# Reading a nanobody interface, one substitution at a time

The target is a DUF4902 domain-containing protein from Serratia, and the binder is a nanobody, which grips with three loops, CDR1 to CDR3. Both chains are numbered sequentially from their first residue.

Target: MNMTWLISFDIKTAGVETEKHLIVQADCLAMAEHGVKQMGATWWPELQQDEGEHWWCFDQGEVWFSAITLLEDVEFSILRGLGFLSLWQVSETPDGVIVRDEFGHCWQDYRR

Starting nanobody: EVQLVESGGGLVQAGGSLRLSCVASGIIRYYSNMAWYRQPPGNERDWVATILVSSTYYADSVKGRFTVSRDNAKNTLYLQMNSLEPEDTATYYCWDRYLKIWGQGTLVTVSS

Predicted complex (target, then binder):
């Protein structure tokens, strides 16, 4: 059974904080959190320091996982219809957690 | 519109225990990255503990003595403080990283 969440990150570059939001589907909250941690740790190439699972430091700046919000079906439909939030599926394999978009690409394939 | 209200502070002898609460007022539909900080008299505010979803983190000075937890049904963040020492004396604040708001603080005084 898939549940759908809005995931919120804080991004700090050159002293400026901005927000990034995206949609994640996963079997449960714990699985969604695993996917989020993988996304954060690989937000950019060359992770310099993992400051405690929810805070990642890179050459480009810093990333925090700030919030997770359960979406009801109507909320999900509206947000997807607006077309600016990407959709990701989190799943677990023997080799770890995989985060894939609706085109089949892994999160890490798009490294900024 | 959302406010954080700490309570549970007070005077306690060294070796004692206290449980702090941080209640979020207003309508909350998300799990945020939340933390406890403390400000000793005449000093800067120091990080104590962080919780998001299933993950918890602690400053070295409190590991094994303090436990952070949350009750999402009550929108309440807790800090259980055991084996208190005089150097734990401070005003304790809760912090919500998503909303970027602080509570008003609750004073903990640990006497010898």
């Amino acid at each position: 059974m898939n549940m759908t969440w809005l995931i919120s990150f804080d991004i700090k570059t050159a002293g400026v904080e901005t927000e990034k939001h995206l949609i994640v589907q996963a079997d449960c909250l714990a699985m969604a959190e695993h996917g989020v941690k993988q996304m954060g740790a690989t937000w950019w190439p060359e992770l310099q320091q993992d400051e405690g699972e929810h805070w990642w430091c890179f050459d480009q700046g810093e990333v925090w996982f700030s919030a997770i919000t359960l979406l009801e079906d109507v909320e999900f439909s509206i947000l997807r219809g607006l077309g600016f939030l990407s959709l990701w599926q989190v799943s677990e394999t023997p080799d770890g957690v995989i985060v894939r978009d609706e085109f089949g690409h892994c999160w890490q394939d798009y490294r900024r | 519109e959302v406010q954080l209200v700490e309570s549970g502070g007070g005077l306690v002898q060294a070796g004692g225990s206290l449980r702090l609460s941080c209640v979020a007022s207003g309508i909350i539909r998300y799990y945020s990255n939340m933390a406890w900080y403390r400000q000793p008299p005449g000093n800067e505010r120091d990080w104590v503990a962080t919780i998001l979803v299933s993950s918890t983190y602690y400053a070295d000075s409190v590991k094994g003595r303090f436990t952070v937890s949350r009750d999402n049904a009550k929108n309440t963040l807790y800090l259980q403080m055991n084996s208190l020492e005089p150097e734990d004396t401070a005003t304790y604040y809760c912090w919500d990283r998503y909303l970027k708001i602080w509570g008003q603080g609750t004073l903990v005084t640990v006497s010898s």

The target's site mixes two characters. A strand running from Trp64 to Leu70 offers greasy and small side chains as well as exposed backbone. Around it lie acids: Asp10, Glu17, Glu19, Glu33, Glu53 and Glu75. Leu29 and Lys37 sit on a helix alongside.

Complexes and outcomes alike are computed from models, not measured. Each trial is compared with the current lead, which changes only when a variant is predicted to bind better.

## Trial 1: arginine in place of Tyr31

Does arginine in place of the binder's Tyr31 sacrifice predicted binding strength? In CDR1, Tyr31 rests against the target's Leu29 and Ile68, and its backbone hydrogen-bonds with that of Ile68.

Result: No, predicted strength is about the same, and the starting design stays the current lead. Arg31 loses both side-chain contacts but keeps the backbone bond. That surviving bond may be what counts most here.

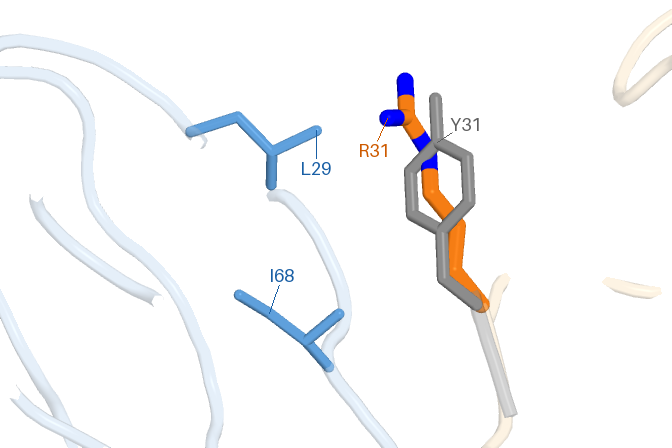
Arginine in place of Tyr31 (old side chain gray, new one orange), with the target's Leu29 and Ile68 in blue. The close-ups each come from a single predicted structure, whose polar contacts are dashed; the text follows the consensus of the predictions, so the two can differ.

## Trial 2: tryptophan in place of Tyr31, leucine in place of Val53

With both substitutions made together, is predicted binding tightened or loosened? Tyr31 is as before; Val53, in CDR2, touches the target's Leu29 and Glu33.

Result: Seemingly neither, so the lead is unchanged. Trp31 adds contact with the target's Trp5, and Leu53 adds Ile68. More greasy surface brings no clear predicted gain, and the pair cannot show whether one change offsets the other.

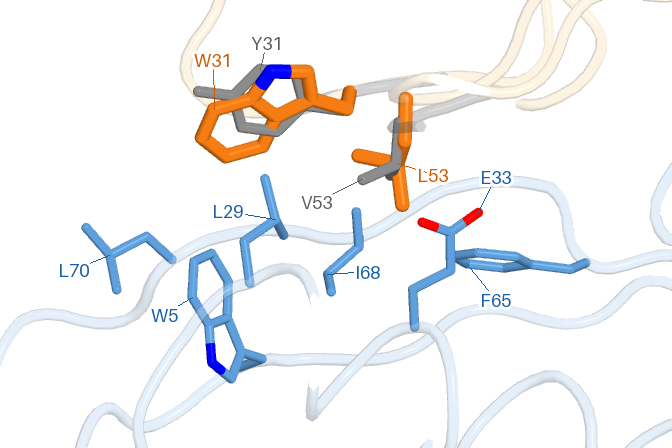
Tryptophan in place of Tyr31 and leucine in place of Val53, with the target's Trp5, Leu29, Glu33, Phe65, Ile68 and Leu70.

## Trial 3: glutamine in place of Ser54

How should glutamine in place of Ser54 be ranked against the current lead? This CDR2 serine's side chain hydrogen-bonds to the target's Glu33.

Result: About level in predicted binding, so the lead stays. Gln54 touches Ala30 and bonds to Glu33 through its own backbone instead. Elsewhere, the binder's Arg97 gains a salt bridge with Asp10, while Tyr57 loses Gly52. Keeping a link to Glu33 may explain the even result.

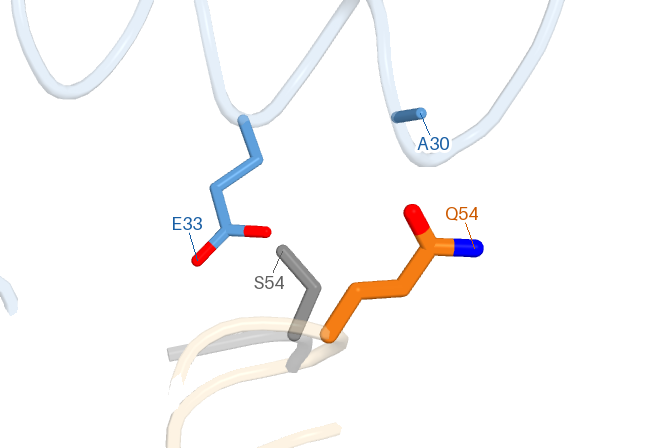
Glutamine in place of Ser54, with the target's Ala30 and Glu33.

## Trial 4: serine in place of Tyr30

Can serine in place of Tyr30 be regarded as beneficial for engaging the target? Tyr30, in CDR1, lies against the target's Thr69.

Result: Yes, it is predicted to be beneficial, and the variant becomes the current lead. Ser30 hydrogen-bonds to Thr69, and the binder's Arg29 now touches Thr69 too. A small polar side chain probably suits this polar neighbor better than a bulky ring.

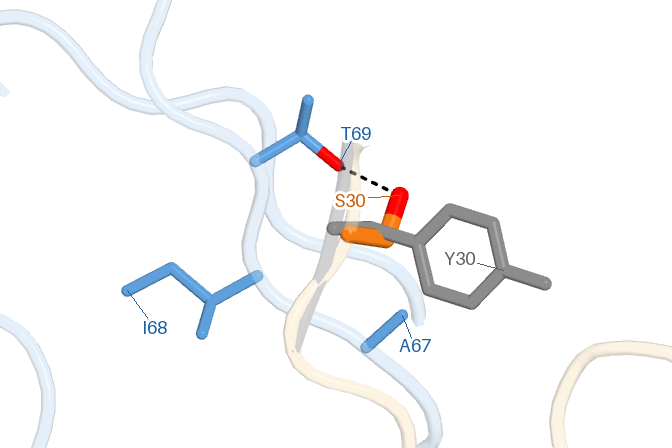
Serine in place of Tyr30, with the target's Ala67, Ile68 and Thr69.

## Trial 5: lysine in place of Arg97

True or false: lysine in place of Arg97 makes a weaker predicted binder? In the current lead, this CDR3 arginine forms a salt bridge with the target's Asp10 and lies against Trp64 and Ser66.

Result: True, and by a large margin; the lead stays. The model settles on no reliable placement, so there are no new contacts to read. Lysine keeps the positive charge but lacks arginine's broad, flat end group, which suggests that charge alone is not enough.

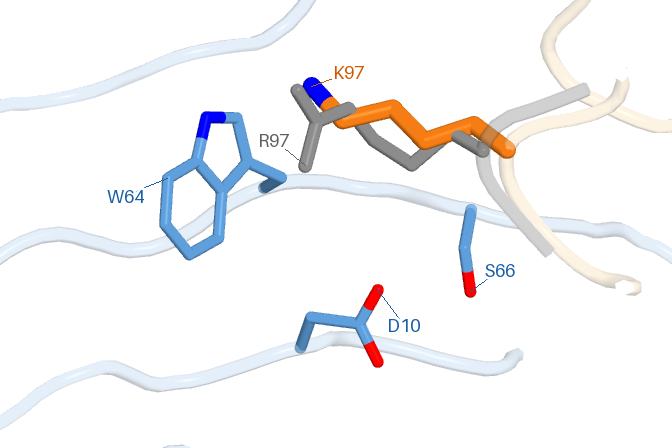
Lysine in place of Arg97, with the target's Asp10, Trp64 and Ser66.

## Trial 6: histidine in place of Ser30

I'm curious whether histidine in place of Ser30 is predicted to hold the target more firmly than the current lead does. Ser30 hydrogen-bonds to the target's Thr69.

Result: No, less firmly, and the lead stays. His30 touches Ala67 and Thr69, but the hydrogen bond is gone, as is Arg29's contact with Thr69. The larger ring may simply fit less well than serine.

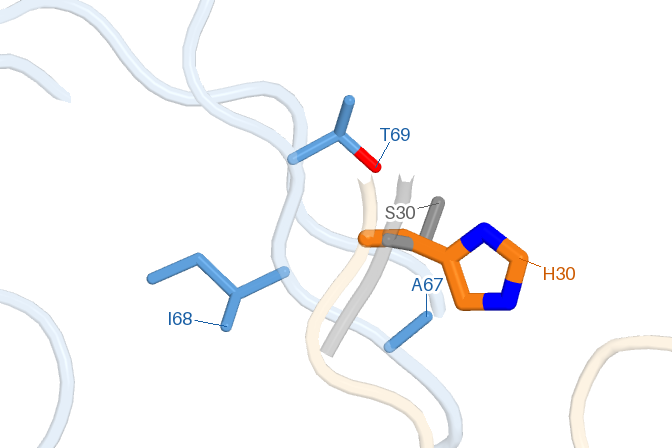
Histidine in place of Ser30, with the target's Ala67, Ile68 and Thr69.

## Trial 7: phenylalanine in place of Leu52

Does phenylalanine in place of Leu52 sacrifice predicted binding strength? Leu52, in CDR2, rests against the target's His54 and Phe65.

Result: No, predicted strength improves, and Phe52 joins Ser30 in the current lead. It keeps both contacts and adds Ser66, Ala67 and Ile68. Some contacts fall away elsewhere, including Ser30's bond to Thr69. The wider greasy surface is the likely gain.

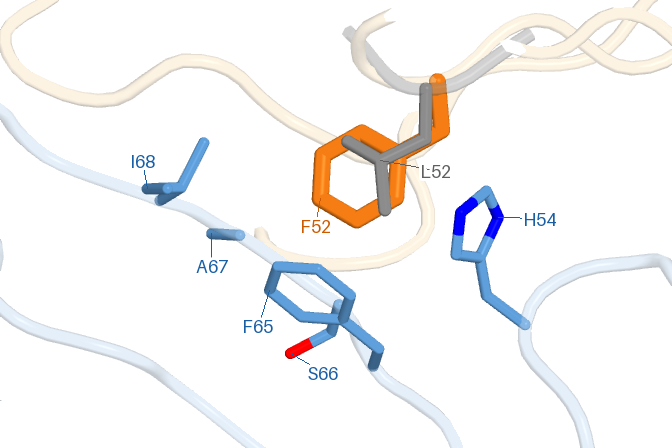
Phenylalanine in place of Leu52, with the target's His54, Phe65, Ser66, Ala67 and Ile68.

## Trial 8: alanine in place of Val53

With alanine in place of Val53, is predicted binding tightened or loosened? Val53 touches the target's Leu29 and Glu33.

Result: Loosened, and severely; the lead stays. No dependable pose emerges, so the contacts cannot explain the loss. Alanine's smaller side chain probably leaves too little to fill the space beside Leu29.

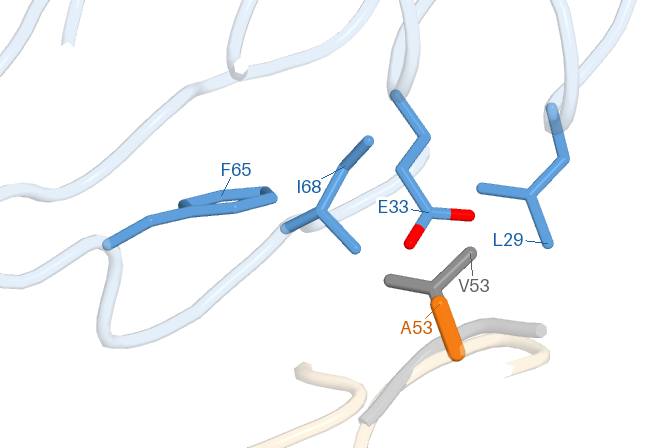
Alanine in place of Val53, with the target's Leu29, Glu33, Phe65 and Ile68.

## Trial 9: aspartate in place of Phe52, histidine in place of Tyr98

How should this double variant be ranked against the current lead? Phe52 spans the target's His54 and Phe65 through Ile68; Tyr98, in CDR3, touches Ser8, Ser66 and Ala67.

Result: Far below it in predicted binding, so the lead stays. Asp52 hydrogen-bonds to His54 but loses contact with Ser66, Ala67 and Ile68, and its negative charge sits near Glu33. His98 bonds to Ser66 but loses Ser8. Repulsion between the acids is a plausible cause, though the two substitutions cannot be separated.

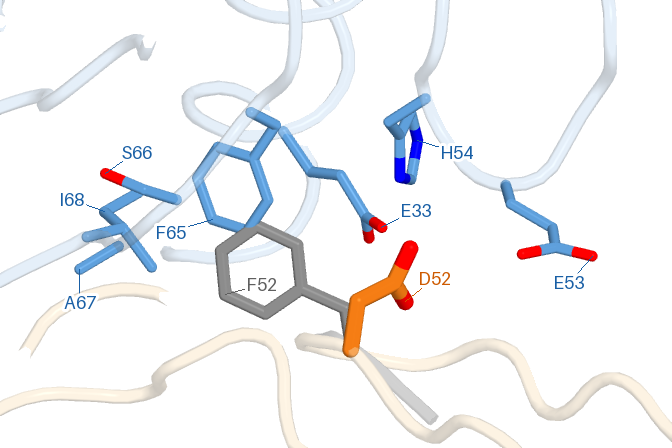
Aspartate in place of Phe52, with the target's Glu33, Glu53, His54, Phe65, Ser66, Ala67 and Ile68.

## Trial 10: leucine in place of Val53

True or false: leucine in place of Val53, now on its own, makes a weaker predicted binder? Val53 still touches the target's Leu29 and Glu33.

Result: False, it is predicted to bind better, and Leu53 joins the current lead. It keeps both contacts and adds Phe65. Ser30 regains its bond to Thr69, though Ser54 loses its bond to Glu33. Leucine's extra reach into a greasy area is the likely benefit.

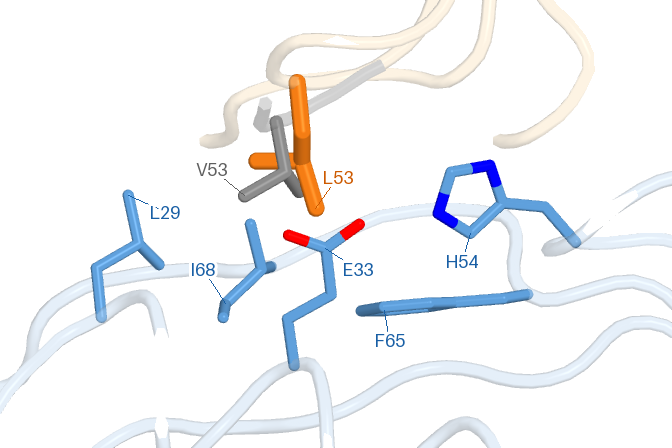
Leucine in place of Val53, with the target's Leu29, Glu33, His54, Phe65 and Ile68.

## Trial 11: arginine in place of Asn33

Can arginine in place of Asn33 be regarded as beneficial? In CDR1, Asn33's side chain hydrogen-bonds to the backbone of the target's Phe65, while its backbone pairs with that of Ser66.

Result: No, it is predicted to be detrimental, and the lead stays. Arg33 gains a salt bridge with Glu53 and keeps the backbone pairing, but loses the bond to Phe65. The new charge pair apparently does not repay what the longer side chain disrupts.

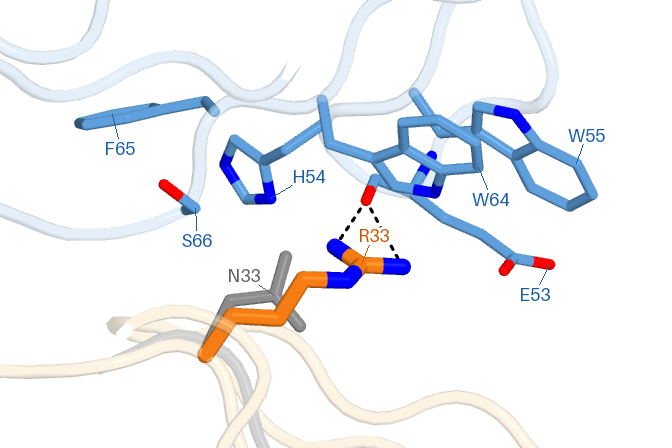
Arginine in place of Asn33, with the target's Glu53, His54, Trp55, Trp64, Phe65 and Ser66.

## Trial 12: serine in place of Tyr57, phenylalanine in place of Tyr98

Does this pair leave the target bound more firmly, by prediction, than the current lead does? Tyr57, in CDR2, touches the target's Gly52 and hydrogen-bonds to His54 and the backbone of Glu53. Tyr98 touches Ser8, Ser66 and Ala67.

Result: No, about as firmly, so the lead stays. Ser57 keeps only a contact with Glu53, while Phe98 retains all three of tyrosine's contacts. Perhaps neither lost hydroxyl matters much, but opposing effects could also cancel.

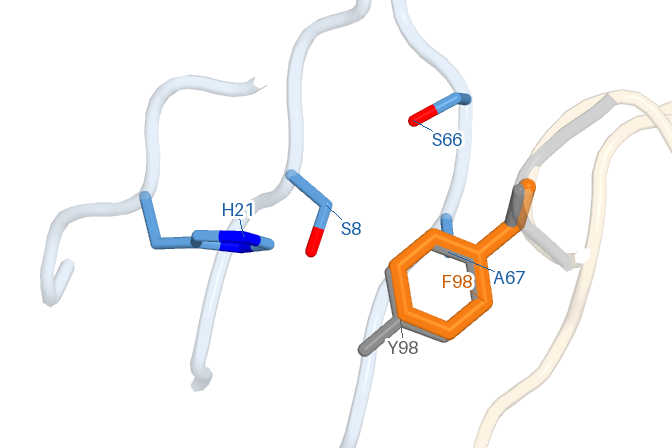
Phenylalanine in place of Tyr98, with the target's Ser8, His21, Ser66 and Ala67.

## Trial 13: tyrosine in place of Asn33

With tyrosine in place of Asn33, is predicted binding tightened or loosened? Asn33 makes the same bonds to the target's Phe65 and Ser66 as before.

Result: Loosened, by a large margin; the lead stays. Tyr33 keeps the bond to Phe65's backbone but loses the backbone pairing with Ser66. Its bulk may push the loop out of place.

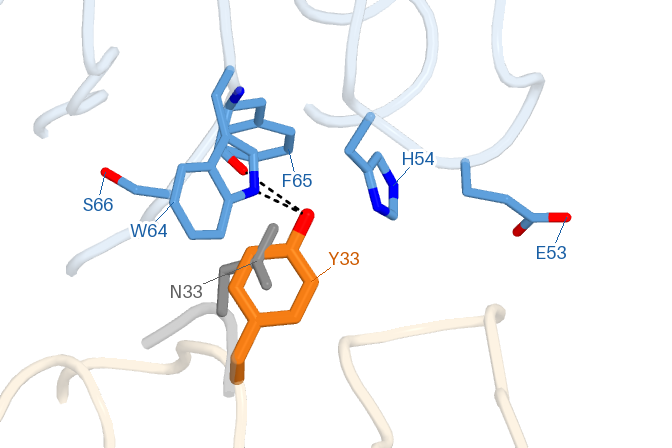
Tyrosine in place of Asn33, with the target's Glu53, His54, Trp64, Phe65 and Ser66.

## Trial 14: tyrosine in place of Ser30

Does restoring tyrosine in place of Ser30 sacrifice predicted strength? Ser30 hydrogen-bonds to the target's Thr69.

Result: Yes, strength is predicted to fall, and the lead stays. Tyr30 makes only faint contact with Ile68 and Thr69, and the hydrogen bond disappears. Again, a bulky ring seems a poor match here.

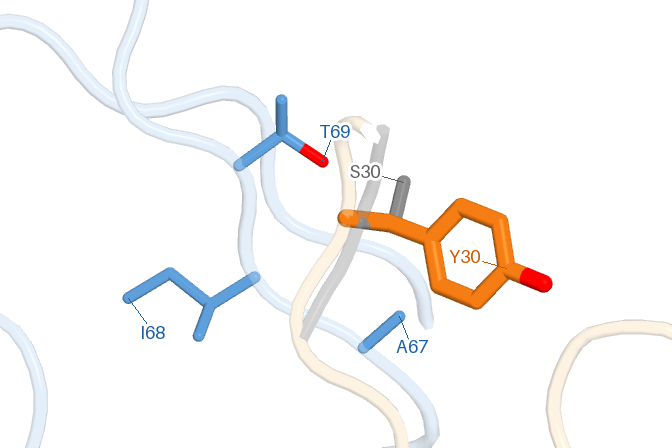
Tyrosine in place of Ser30, with the target's Ala67, Ile68 and Thr69.

## Trial 15: methionine in place of Phe52, glutamate in place of Tyr57

How should this double variant be ranked against the current lead? Phe52 touches the target's His54, Phe65, Ala67 and Ile68; Tyr57 touches Gly52 and bonds to His54 and Glu53's backbone.

Result: Above it in predicted binding, so both substitutions join the current lead. Met52 keeps all but His54, which the binder's Thr50 now touches. Glu57 keeps only Gly52. The contacts do not clearly explain the gain, nor which substitution brings it.

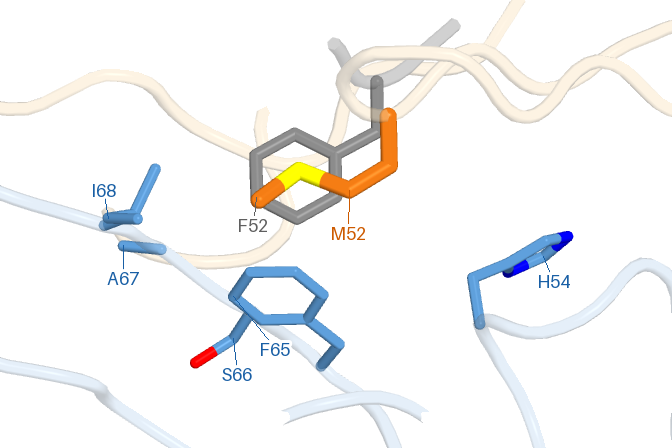
Methionine in place of Phe52, with the target's His54, Phe65, Ser66, Ala67 and Ile68.

## Trial 16: leucine in place of Thr50

True or false: leucine in place of Thr50 makes a weaker predicted binder? Thr50, in CDR2, rests against the target's His54.

Result: True, and far weaker; the lead stays. Leu50 only grazes Trp64, and nearby Ser54 and Ser55 lose hydrogen bonds to Glu33, Lys37 and Gly52. The bulkier, nonpolar side chain may disturb the loop around it.

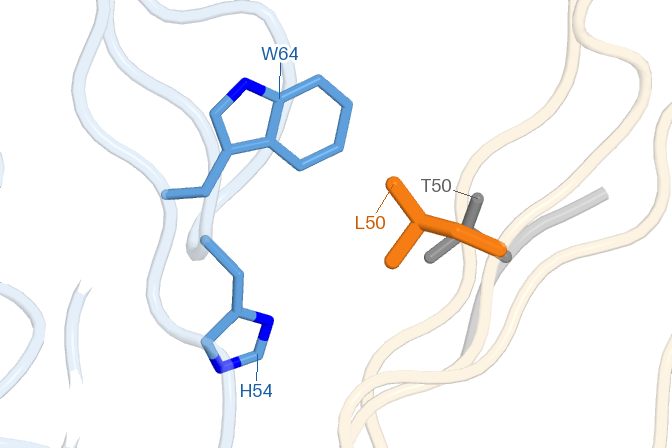
Leucine in place of Thr50, with the target's His54 and Trp64.

## What this target wants from a binder

The lead from Trial 15 is the overall best, predicted to bind far better than the starting design. It carries Ser30, Met52, Leu53 and Glu57.

Final design: EVQLVESGGGLVQAGGSLRLSCVASGIIRSYSNMAWYRQPPGNERDWVATIMLSSTEYADSVKGRFTVSRDNAKNTLYLQMNSLEPEDTATYYCWDRYLKIWGQGTLVTVSS

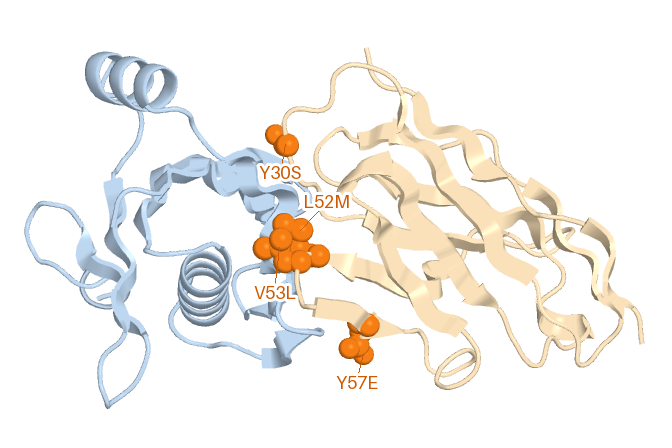
The whole final complex, target pale blue and binder pale orange, with side chains that differ from the start as orange spheres.

The predictions favor a greasy CDR2 center against the target's strand. At position 53, leucine beats valine when tested alone, and alanine fares far worse. At 52, phenylalanine beats leucine; methionine is also favored, but only alongside Glu57. Avoid an acid at 52, with the caution that aspartate was tried only beside His98.

Position 30 favors small, polar serine over tyrosine or histidine. Position 33 favors asparagine, and neither a new salt bridge nor a ring makes up for its loss. Keep Thr50 rather than leucine, and Arg97 rather than lysine, which carries the same charge.

Some positions look tolerant: 31 accepts arginine, and 54 accepts glutamine. Position 98 seems to accept phenylalanine, and 57 serine or glutamate, though these were tried only in pairs. Arg29 and Lys100 were never varied, but their modeled salt bridges, to Glu75 and to Asp10 and Glu19, suit this acidic surface and are worth keeping.